# A nanobody against the alpha-D-phosphohexomutase C-terminal domain

The target was an alpha-D-phosphohexomutase C-terminal domain-containing protein from Prevotellaceae.

Target sequence: MALFLTGLAKKKCKVSELRATFPNYTIAKNRIDLTPDTDIDAILHNIKDIYANDSNATVNDIDGVKIDFPDSWVHLRKSNTEPIIRVYSEAATIEQADALAKKITDIVN

Starting nanobody, numbered sequentially along the chain: EVQLVESGGGLVQTGDSLRLSCAASGSDLSNDAMAWFRQAPGKQRELVARVSGDGTANYADFAKVRFTISRDTAKQTVYLQMSSLRPEDTAVYYCAVIRGVDLYWGQGTQVTVSS

A model of the two together, with the target as the first chain:
Amino acid sequence: MALFLTGLAKKKCKVSELRATFPNYTIAKNRIDLTPDTDIDAILHNIKDIYANDSNATVNDIDGVKIDFPDSWVHLRKSNTEPIIRVYSEAATIEQADALAKKITDIVN
Amino acid sequence: EVQLVESGGGLVQTGDSLRLSCAASGSDLSNDAMAWFRQAPGKQRELVARVSGDGTANYADFAKVRFTISRDTAKQTVYLQMSSLRPEDTAVYYCAVIRGVDLYWGQGTQVTVSS
Repeated sequence: MALFLTGLAKKKCKVSELRATFPNYTIAKNRIDLTPDTDIDAILHNIKDIYANDSNATVNDIDGVKIDFPDSWVHLRKSNTEPIIRVYSEAATIEQADALAKKITDIVN
Repeated sequence: EVQLVESGGGLVQTGDSLRLSCAASGSDLSNDAMAWFRQAPGKQRELVARVSGDGTANYADFAKVRFTISRDTAKQTVYLQMSSLRPEDTAVYYCAVIRGVDLYWGQGTQVTVSS
């Protein structure tokens, strides 16, 4: 999606110039599918506790759990409409964003 | 590369104490957090306690009173002292190093608490 709808601008295309002002950061969208036995709140609480008071991470739990690292972030929240946890992440590349999401979600297993 | 070897697990009775040890090897770990997790059968893995490079410890609610995490930086070893053990503490206990977003895991040590 970021390919051509992000387009170009004065530096490239209009949206491409916006991307050039903010390094090539990309958002990955992932999810954890839930089973009837899955305790969503326990999952989110566990992930929060791992990074709480970590000097290299900032945790916000107002809406699910968002963890900010120096060059990336991951945000987990319960879906109101589907039995899933939405896992959004942003990093310098889509591959790095997906890897971050996988590292965080693998903690649960 | 980080390698972790847990020891100290076993079969104990309700009310007993047990001390787990985890020896870490690899590059300098002084700035990394180290932690204990546990996973009971059919349950998700959960944090028990963590200790940062500066020695600051944090505990899950269930562990705050009965468990103590400590580290010996010179030996690159982390310990979990468990007291007043209960059958619900039965789990595989895993040592971990937390380095930014990366977690490095040991193989785990079984703790079984009989009633």

All structures and effects of sequence changes were inferred by computational prediction, and none was measured.

## CDR2 and the tip of CDR3

We began with Asn58→Tyr in the binder's CDR2, where asparagine had rested against the target's Asn53. The predicted consequence for complex formation was a loss. No reliable pose emerged to explain it, and the starting sequence remained our working design.

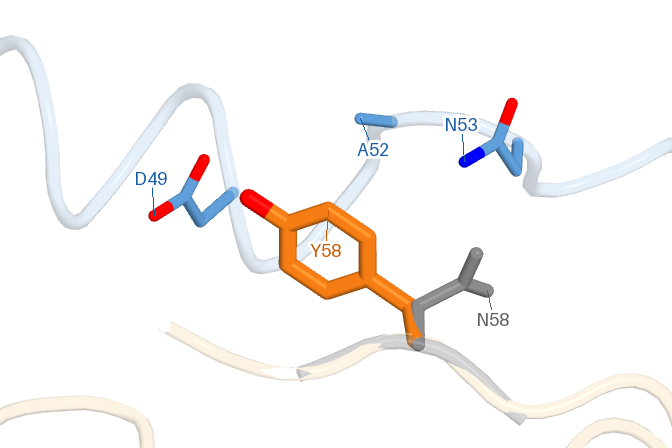
Asn58→Tyr overlaid on the earlier pose near target Asp49, Ala52 and Asn53, with the old side chain gray, the new one orange and target residues blue. Throughout, dashed lines are the polar contacts of just the one model drawn; the text follows the consensus of the predictions, so the two can differ.

In CDR3, Val101→Thr replaced a valine that packed against the target's Phe69, Leu100 and Lys103. This binder was predicted to engage the target about as tightly as the working design. Threonine, similar in shape, still touched Phe69 and Leu100 and now hydrogen-bonded to Lys103, apparently an even trade. Valine stayed.

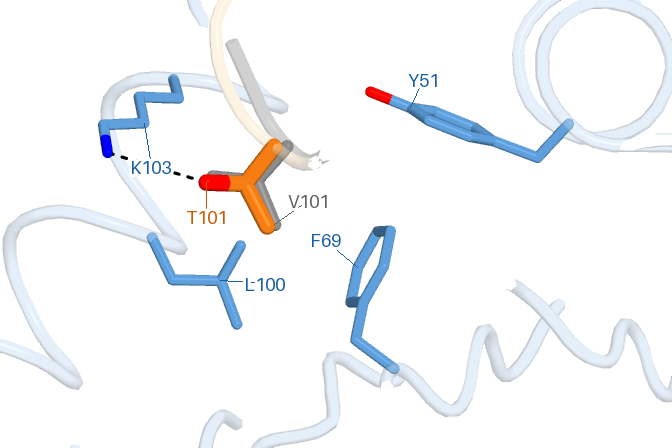
Val101→Thr with target Tyr51, Phe69, Leu100 and Lys103.

Val101→Pro put a ring in place of that same valine. The variant was predicted to associate more readily, and became the working design. Proline kept the packing on target Phe69 and Leu100, and its backbone gained a hydrogen bond to target Tyr51. Because proline restricts the backbone, it may have held the loop in a shape suited to this hydrophobic patch.

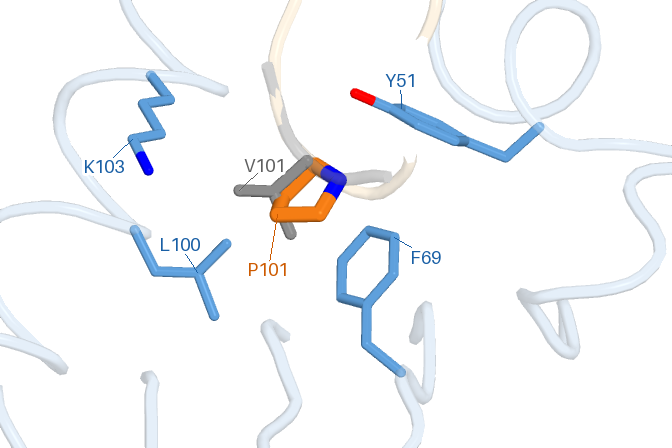
Val101→Pro with target Tyr51, Phe69, Leu100 and Lys103.

Pro101→Arg/Asp102→Tyr changed that proline and its neighbor, an aspartate that formed a salt bridge with the target's Lys103. The computed result was a large loss, with no dependable pose. Removing a negative charge and adding a positive one near a lysine could be costly, though the replacements could not be judged separately.

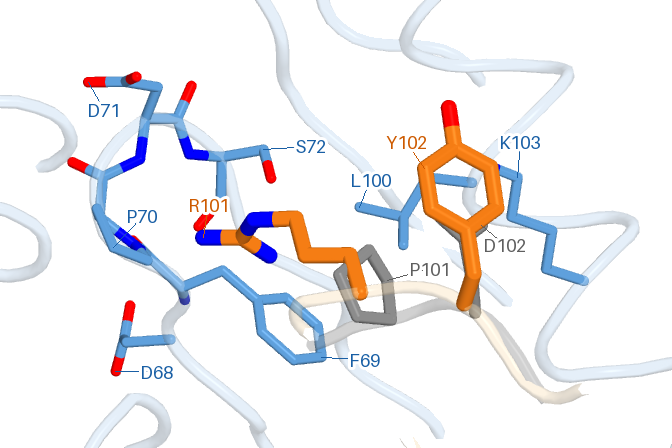
Pro101→Arg/Asp102→Tyr overlaid on the earlier pose near target Phe69, Leu100 and Lys103.

Asn58→Tyr/Asp102→Phe replaced an asparagine that now only grazed target Asn53, along with the aspartate paired with target Lys103. The binder bearing both was predicted to engage far less tightly than the working design, and could not be placed with confidence. Phenylalanine cannot form a salt bridge, a plausible cause, but the tyrosine may have contributed too.

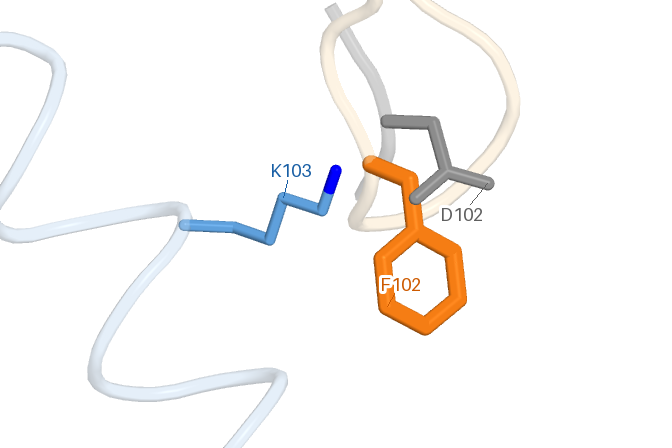
Asp102→Phe beside target Lys103.

Gly100→Ala added a methyl group in CDR3, where glycine had hardly reached the target's Tyr51 and Phe69. The variant was predicted to associate more readily, and we carried it forward. Alanine packed on both rings, probably filling a small gap. Elsewhere, binder Gln44 and Arg45 picked up target Val108, the latter through a backbone hydrogen bond, and binder Leu103 gained contact with target Ile50 as binder Leu47 lost it.

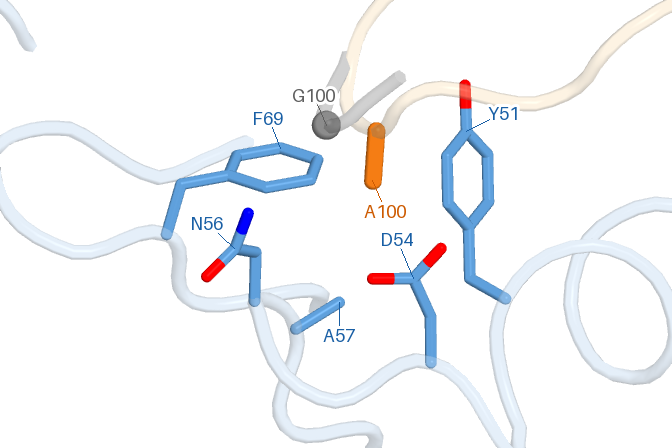
Gly100→Ala with target Tyr51, Asp54 and Phe69.

## Around the target's Ile50 helix

Arg50→Lys/Pro101→Trp changed a CDR2 arginine that skimmed target Asp49, Ile50 and Asn53, and the proline on target Phe69 and Leu100. For complex formation, the prediction was a large loss. Lysine hydrogen-bonded to the target backbone, and tryptophan reached as far as target Ala99 and Lys103. However, binder Ala100 lost both aromatic partners, and binder Arg45 lost its backbone bond to target Val108. The bulky ring may have displaced its neighbors, although this pair alone could not establish that.

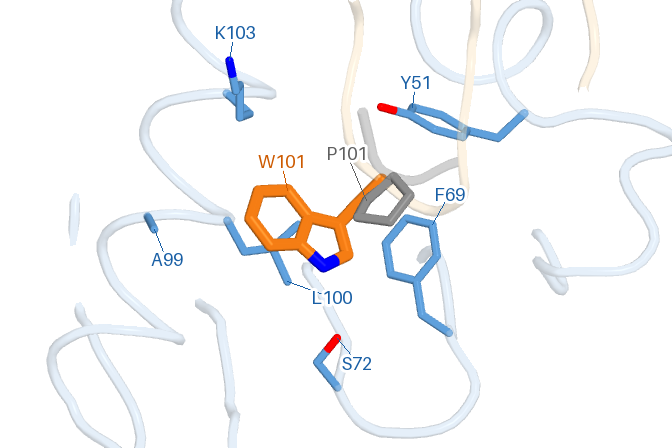
Pro101→Trp with target Tyr51, Phe69, Ala99, Leu100 and Lys103.

We returned to Asn58→Tyr, now with Ala100 and Pro101 in the binder and the asparagine still just brushing target Asn53. This binder was expected to engage less tightly than the working design. Tyrosine packed on and hydrogen-bonded to target Asp49, while binder Ala100 slipped off target Phe69. The new contacts may have come at the expense of the fit at CDR3.

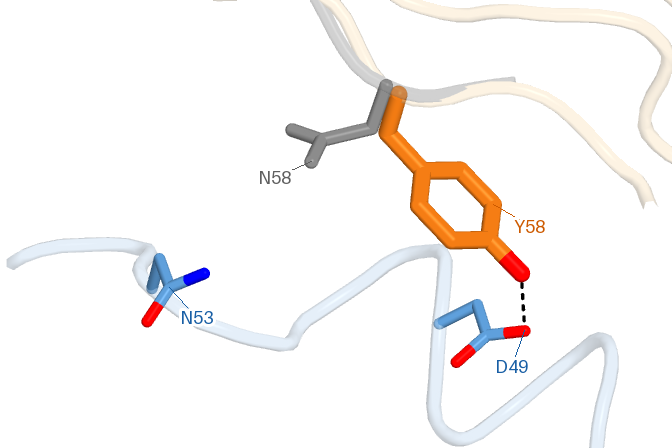
Asn58→Tyr with target Asp49 and Asn53.

Ile98→Leu/Leu103→Ile swapped isomers in CDR3. Binder Ile98 had lightly touched target Ile50 and Asp54, while binder Leu103 packed on target Ile50, Tyr51 and Ile107. The variant was predicted to associate less readily and was set aside. Leu98 still only skimmed Ile50, and Ile103 retained just Ile107. Branching closer to the backbone may have reduced the reach of residue 103, though either replacement could have mattered.

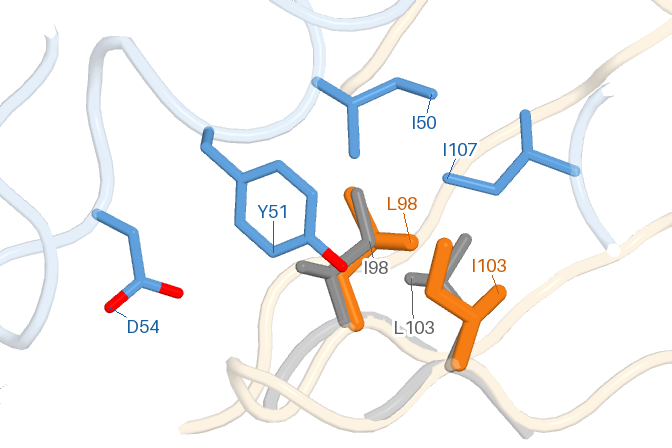
Ile98→Leu/Leu103→Ile with target Ile50, Tyr51, Asp54 and Ile107.

Next came Arg50→Lys alone, replacing the arginine that sat loosely by target Asp49, Ile50 and Asn53. The modelled consequence was a gain, and lysine joined the working design. It hydrogen-bonded to the backbone of target Asp49, Ile50 and Ala52 and packed on Ile50, as binder Ile98 now did too. Backbone carbonyls are exposed where a helix ends, and lysine's compact ammonium group probably fitted among them better than arginine's broad, flat group. This also pinned the earlier paired loss on Trp101.

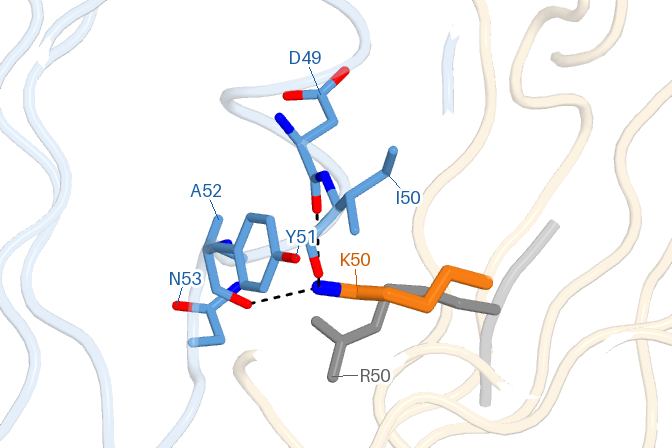
Arg50→Lys with target Asp49, Ile50, Ala52 and Asn53.

With Lys50 in place, Asn58→Tyr again replaced the asparagine at the edge of target Asn53. The binder was predicted to engage about as tightly as the working design, which we kept. Tyrosine packed on Asn53, while binder Arg45 lost a hydrogen bond to the backbone of target Asp106. The tyrosine's effect seemed to depend on its surroundings, since it had been unfavorable with arginine at binder position 50.

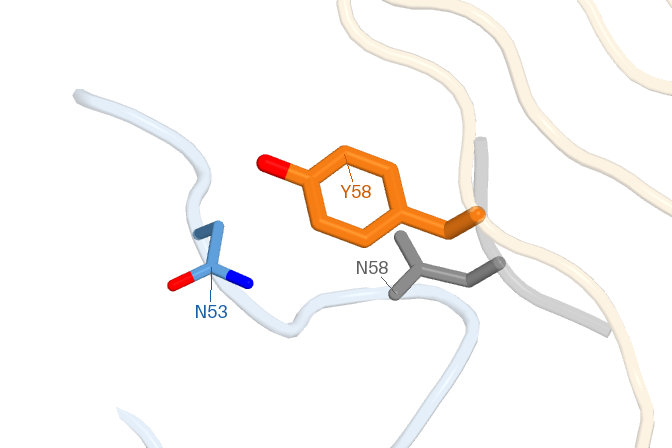
Asn58→Tyr beside target Asn53.

## The CDR3 flanks and the target's Asn53 loop

Ser52→Tyr/Ala100→Arg enlarged a CDR2 serine that brushed target Asn53 and the alanine lying on target Tyr51. The variant was predicted to associate far less readily, and no trustworthy pose was found. A long, charged arginine may have been hard to accommodate against the aromatic ring, but its effect could not be separated from the tyrosine's.

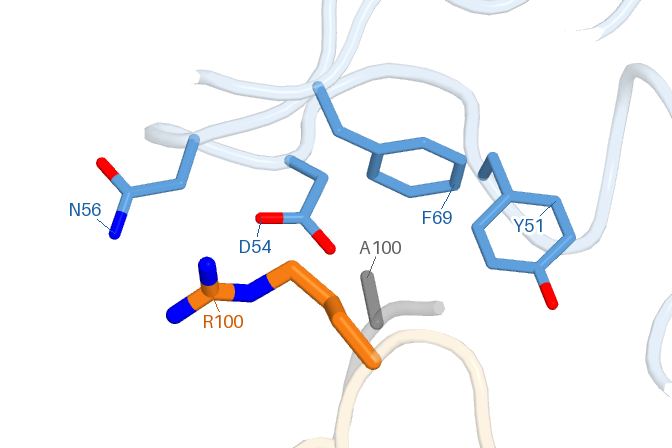
Ala100→Arg near target Tyr51, Asp54, Asn56 and Phe69.

Ala100→Leu changed only that alanine on target Tyr51. The computed effect on complex formation was a large loss. Leucine touched target Tyr51, Asp54 and Phe69, but binder Ile98 lost its packing on target Ile50, and binder Arg45 its bond to target Asp106. The site apparently had room for a methyl group and little more, so the extra contacts may have reflected crowding.

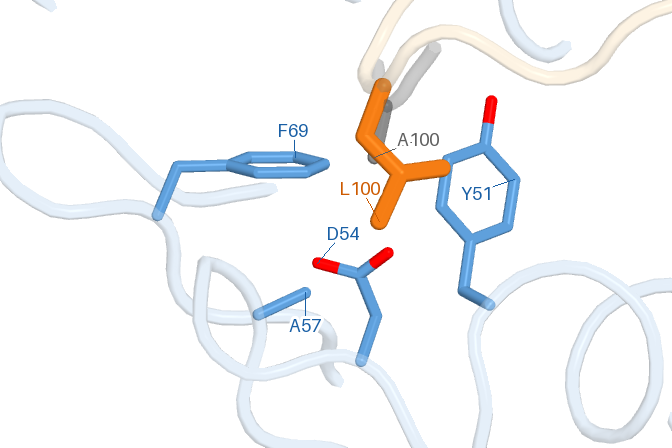
Ala100→Leu with target Tyr51, Asp54, Ala57 and Phe69.

Ser52→Asp/Leu103→Ala altered the serine near target Asn53 and the leucine spanning target Ile50 and Ile107. This binder was predicted to engage less tightly than the working design. Aspartate only skimmed target Ala52 and Asn53, and alanine made no lasting contact. Binder Phe37 gained packing on Ile107, but probably could not make up for the missing leucine.

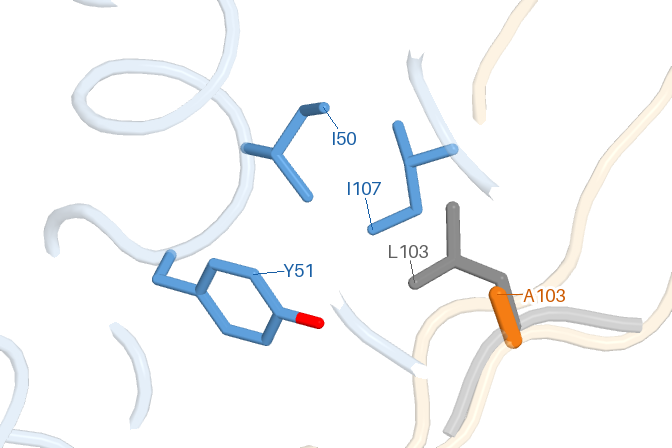
Leu103→Ala with target Ile50, Tyr51 and Ile107.

Asn58→Ser/Leu103→Ala shortened the same leucine, together with the asparagine grazing target Asn53. The variant was expected to associate less readily. Serine had no stable partner, and alanine touched target Ile107 but not Ile50. All the variants replacing binder Leu103 had lost ground, suggesting that its reach mattered, although it was never changed alone.

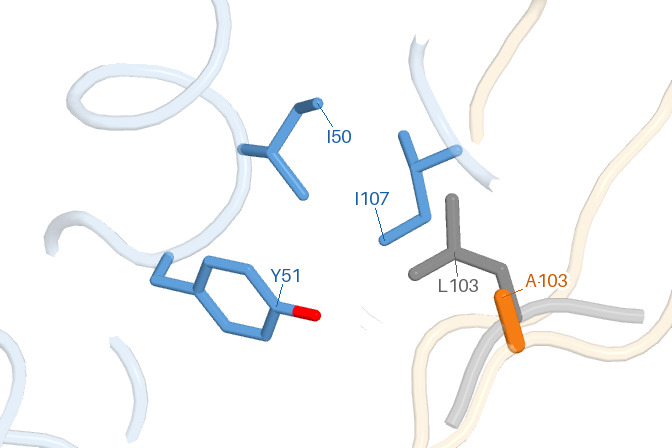
Leu103→Ala, from the variant with Ser58, near target Ile50, Tyr51 and Ile107.

Gly53→Ser changed a CDR2 glycine that had no consistent contact with the target. The prediction for complex formation was essentially no difference. Serine also stayed clear of the target, which likely explained the result, and glycine was retained.

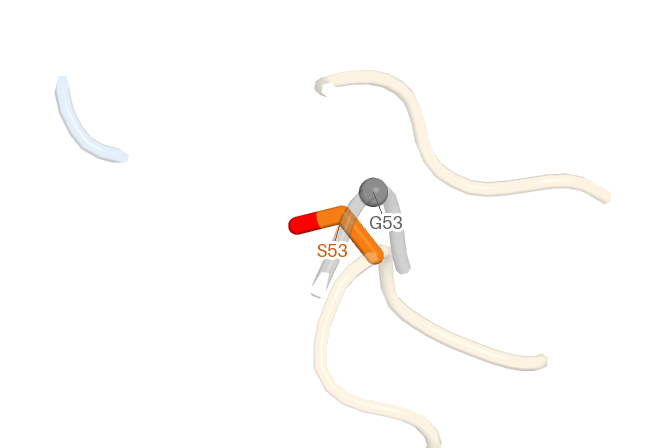
Gly53→Ser, with no target residue close enough to be drawn.

Ser52→Asp/Asn58→Tyr replaced two CDR2 residues that each made only glancing contact with target Asn53. The binder bearing them was predicted to engage more tightly, and became the working design. Aspartate packed on and hydrogen-bonded to Asn53, while tyrosine lay against target Asp49 and Ala52. Binder Phe37, Leu47 and Lys50 also gained packing on target Ile107, Ile50 and Asp49, respectively. Tyrosine alone had been neutral in this background, so the gain needed the aspartate, perhaps because it held Asn53 while the ring settled nearby. Whether aspartate alone would have sufficed was not tested.

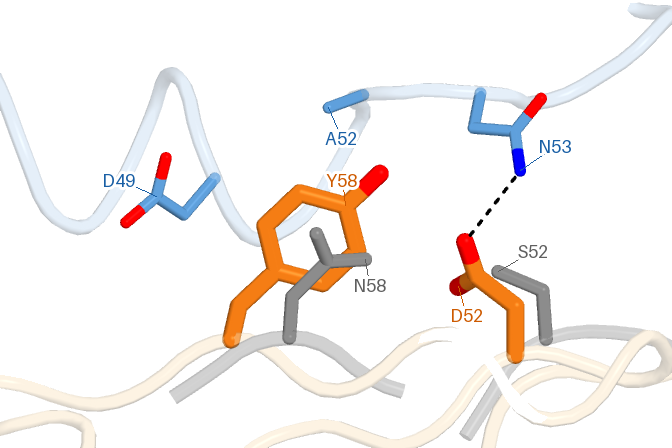
Ser52→Asp/Asn58→Tyr with target Asp49, Ala52 and Asn53.

Ile98→Tyr replaced the CDR3 isoleucine that packed on target Ile50. The variant was predicted to associate far less readily and was not kept. Without a credible pose, we could only suspect that the ring was too large for the space beside the helix.

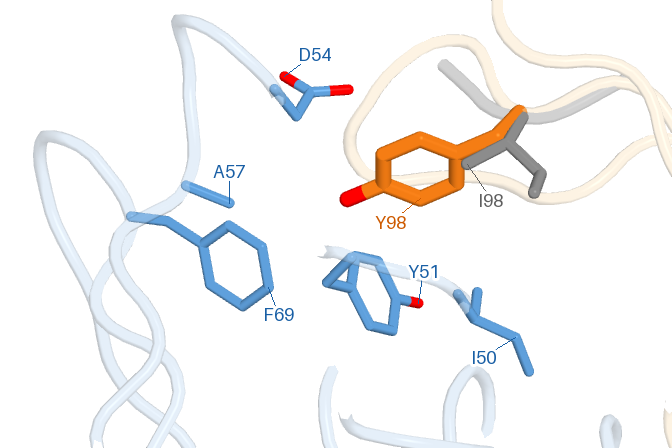
Ile98→Tyr overlaid on the earlier pose near target Ile50, Tyr51, Asp54 and Phe69.

## The whole interface

The best design carried Arg50→Lys/Ser52→Asp/Asn58→Tyr/Gly100→Ala/Val101→Pro. It was predicted to bind far better than the starting nanobody, with a confidently modelled interface.

Final sequence: EVQLVESGGGLVQTGDSLRLSCAASGSDLSNDAMAWFRQAPGKQRELVAKVDGDGTAYYADFAKVRFTISRDTAKQTVYLQMSSLRPEDTAVYYCAVIRAPDLYWGQGTQVTVSS

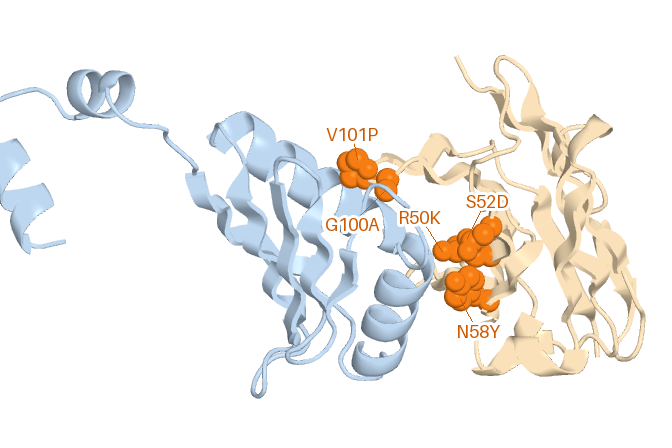
The final complex, with the target pale blue, the binder pale orange and side chains that differ from the start as orange spheres.

The predictions favored a close, hydrophobic fit. Target Ile50 and Ile107 were covered by binder Phe37 and Leu103, with binder Leu47 and Ile98 also on Ile50. Binder Arg45 hydrogen-bonded to the target backbone from Asp106 to Val108, although the framework was never varied. The patch formed by target Tyr51, Phe69 and Leu100 preferred compact partners: alanine at binder position 100 and proline at 101.

Among polar contacts, the predictions favored lysine at binder position 50 for the backbone at the end of the target's Ile50 helix, and aspartate at 52 together with tyrosine at 58 for target Asp49, Ala52 and Asn53. They also supported keeping binder Asp102 opposite target Lys103, though it was only replaced in pairs.

They argued against bulky side chains at binder positions 98, 100 and 101, against shortening binder Leu103, and against adding Tyr58 alone. Extra contacts at a single residue were a poor guide, since the larger side chains that made them often cost contacts elsewhere.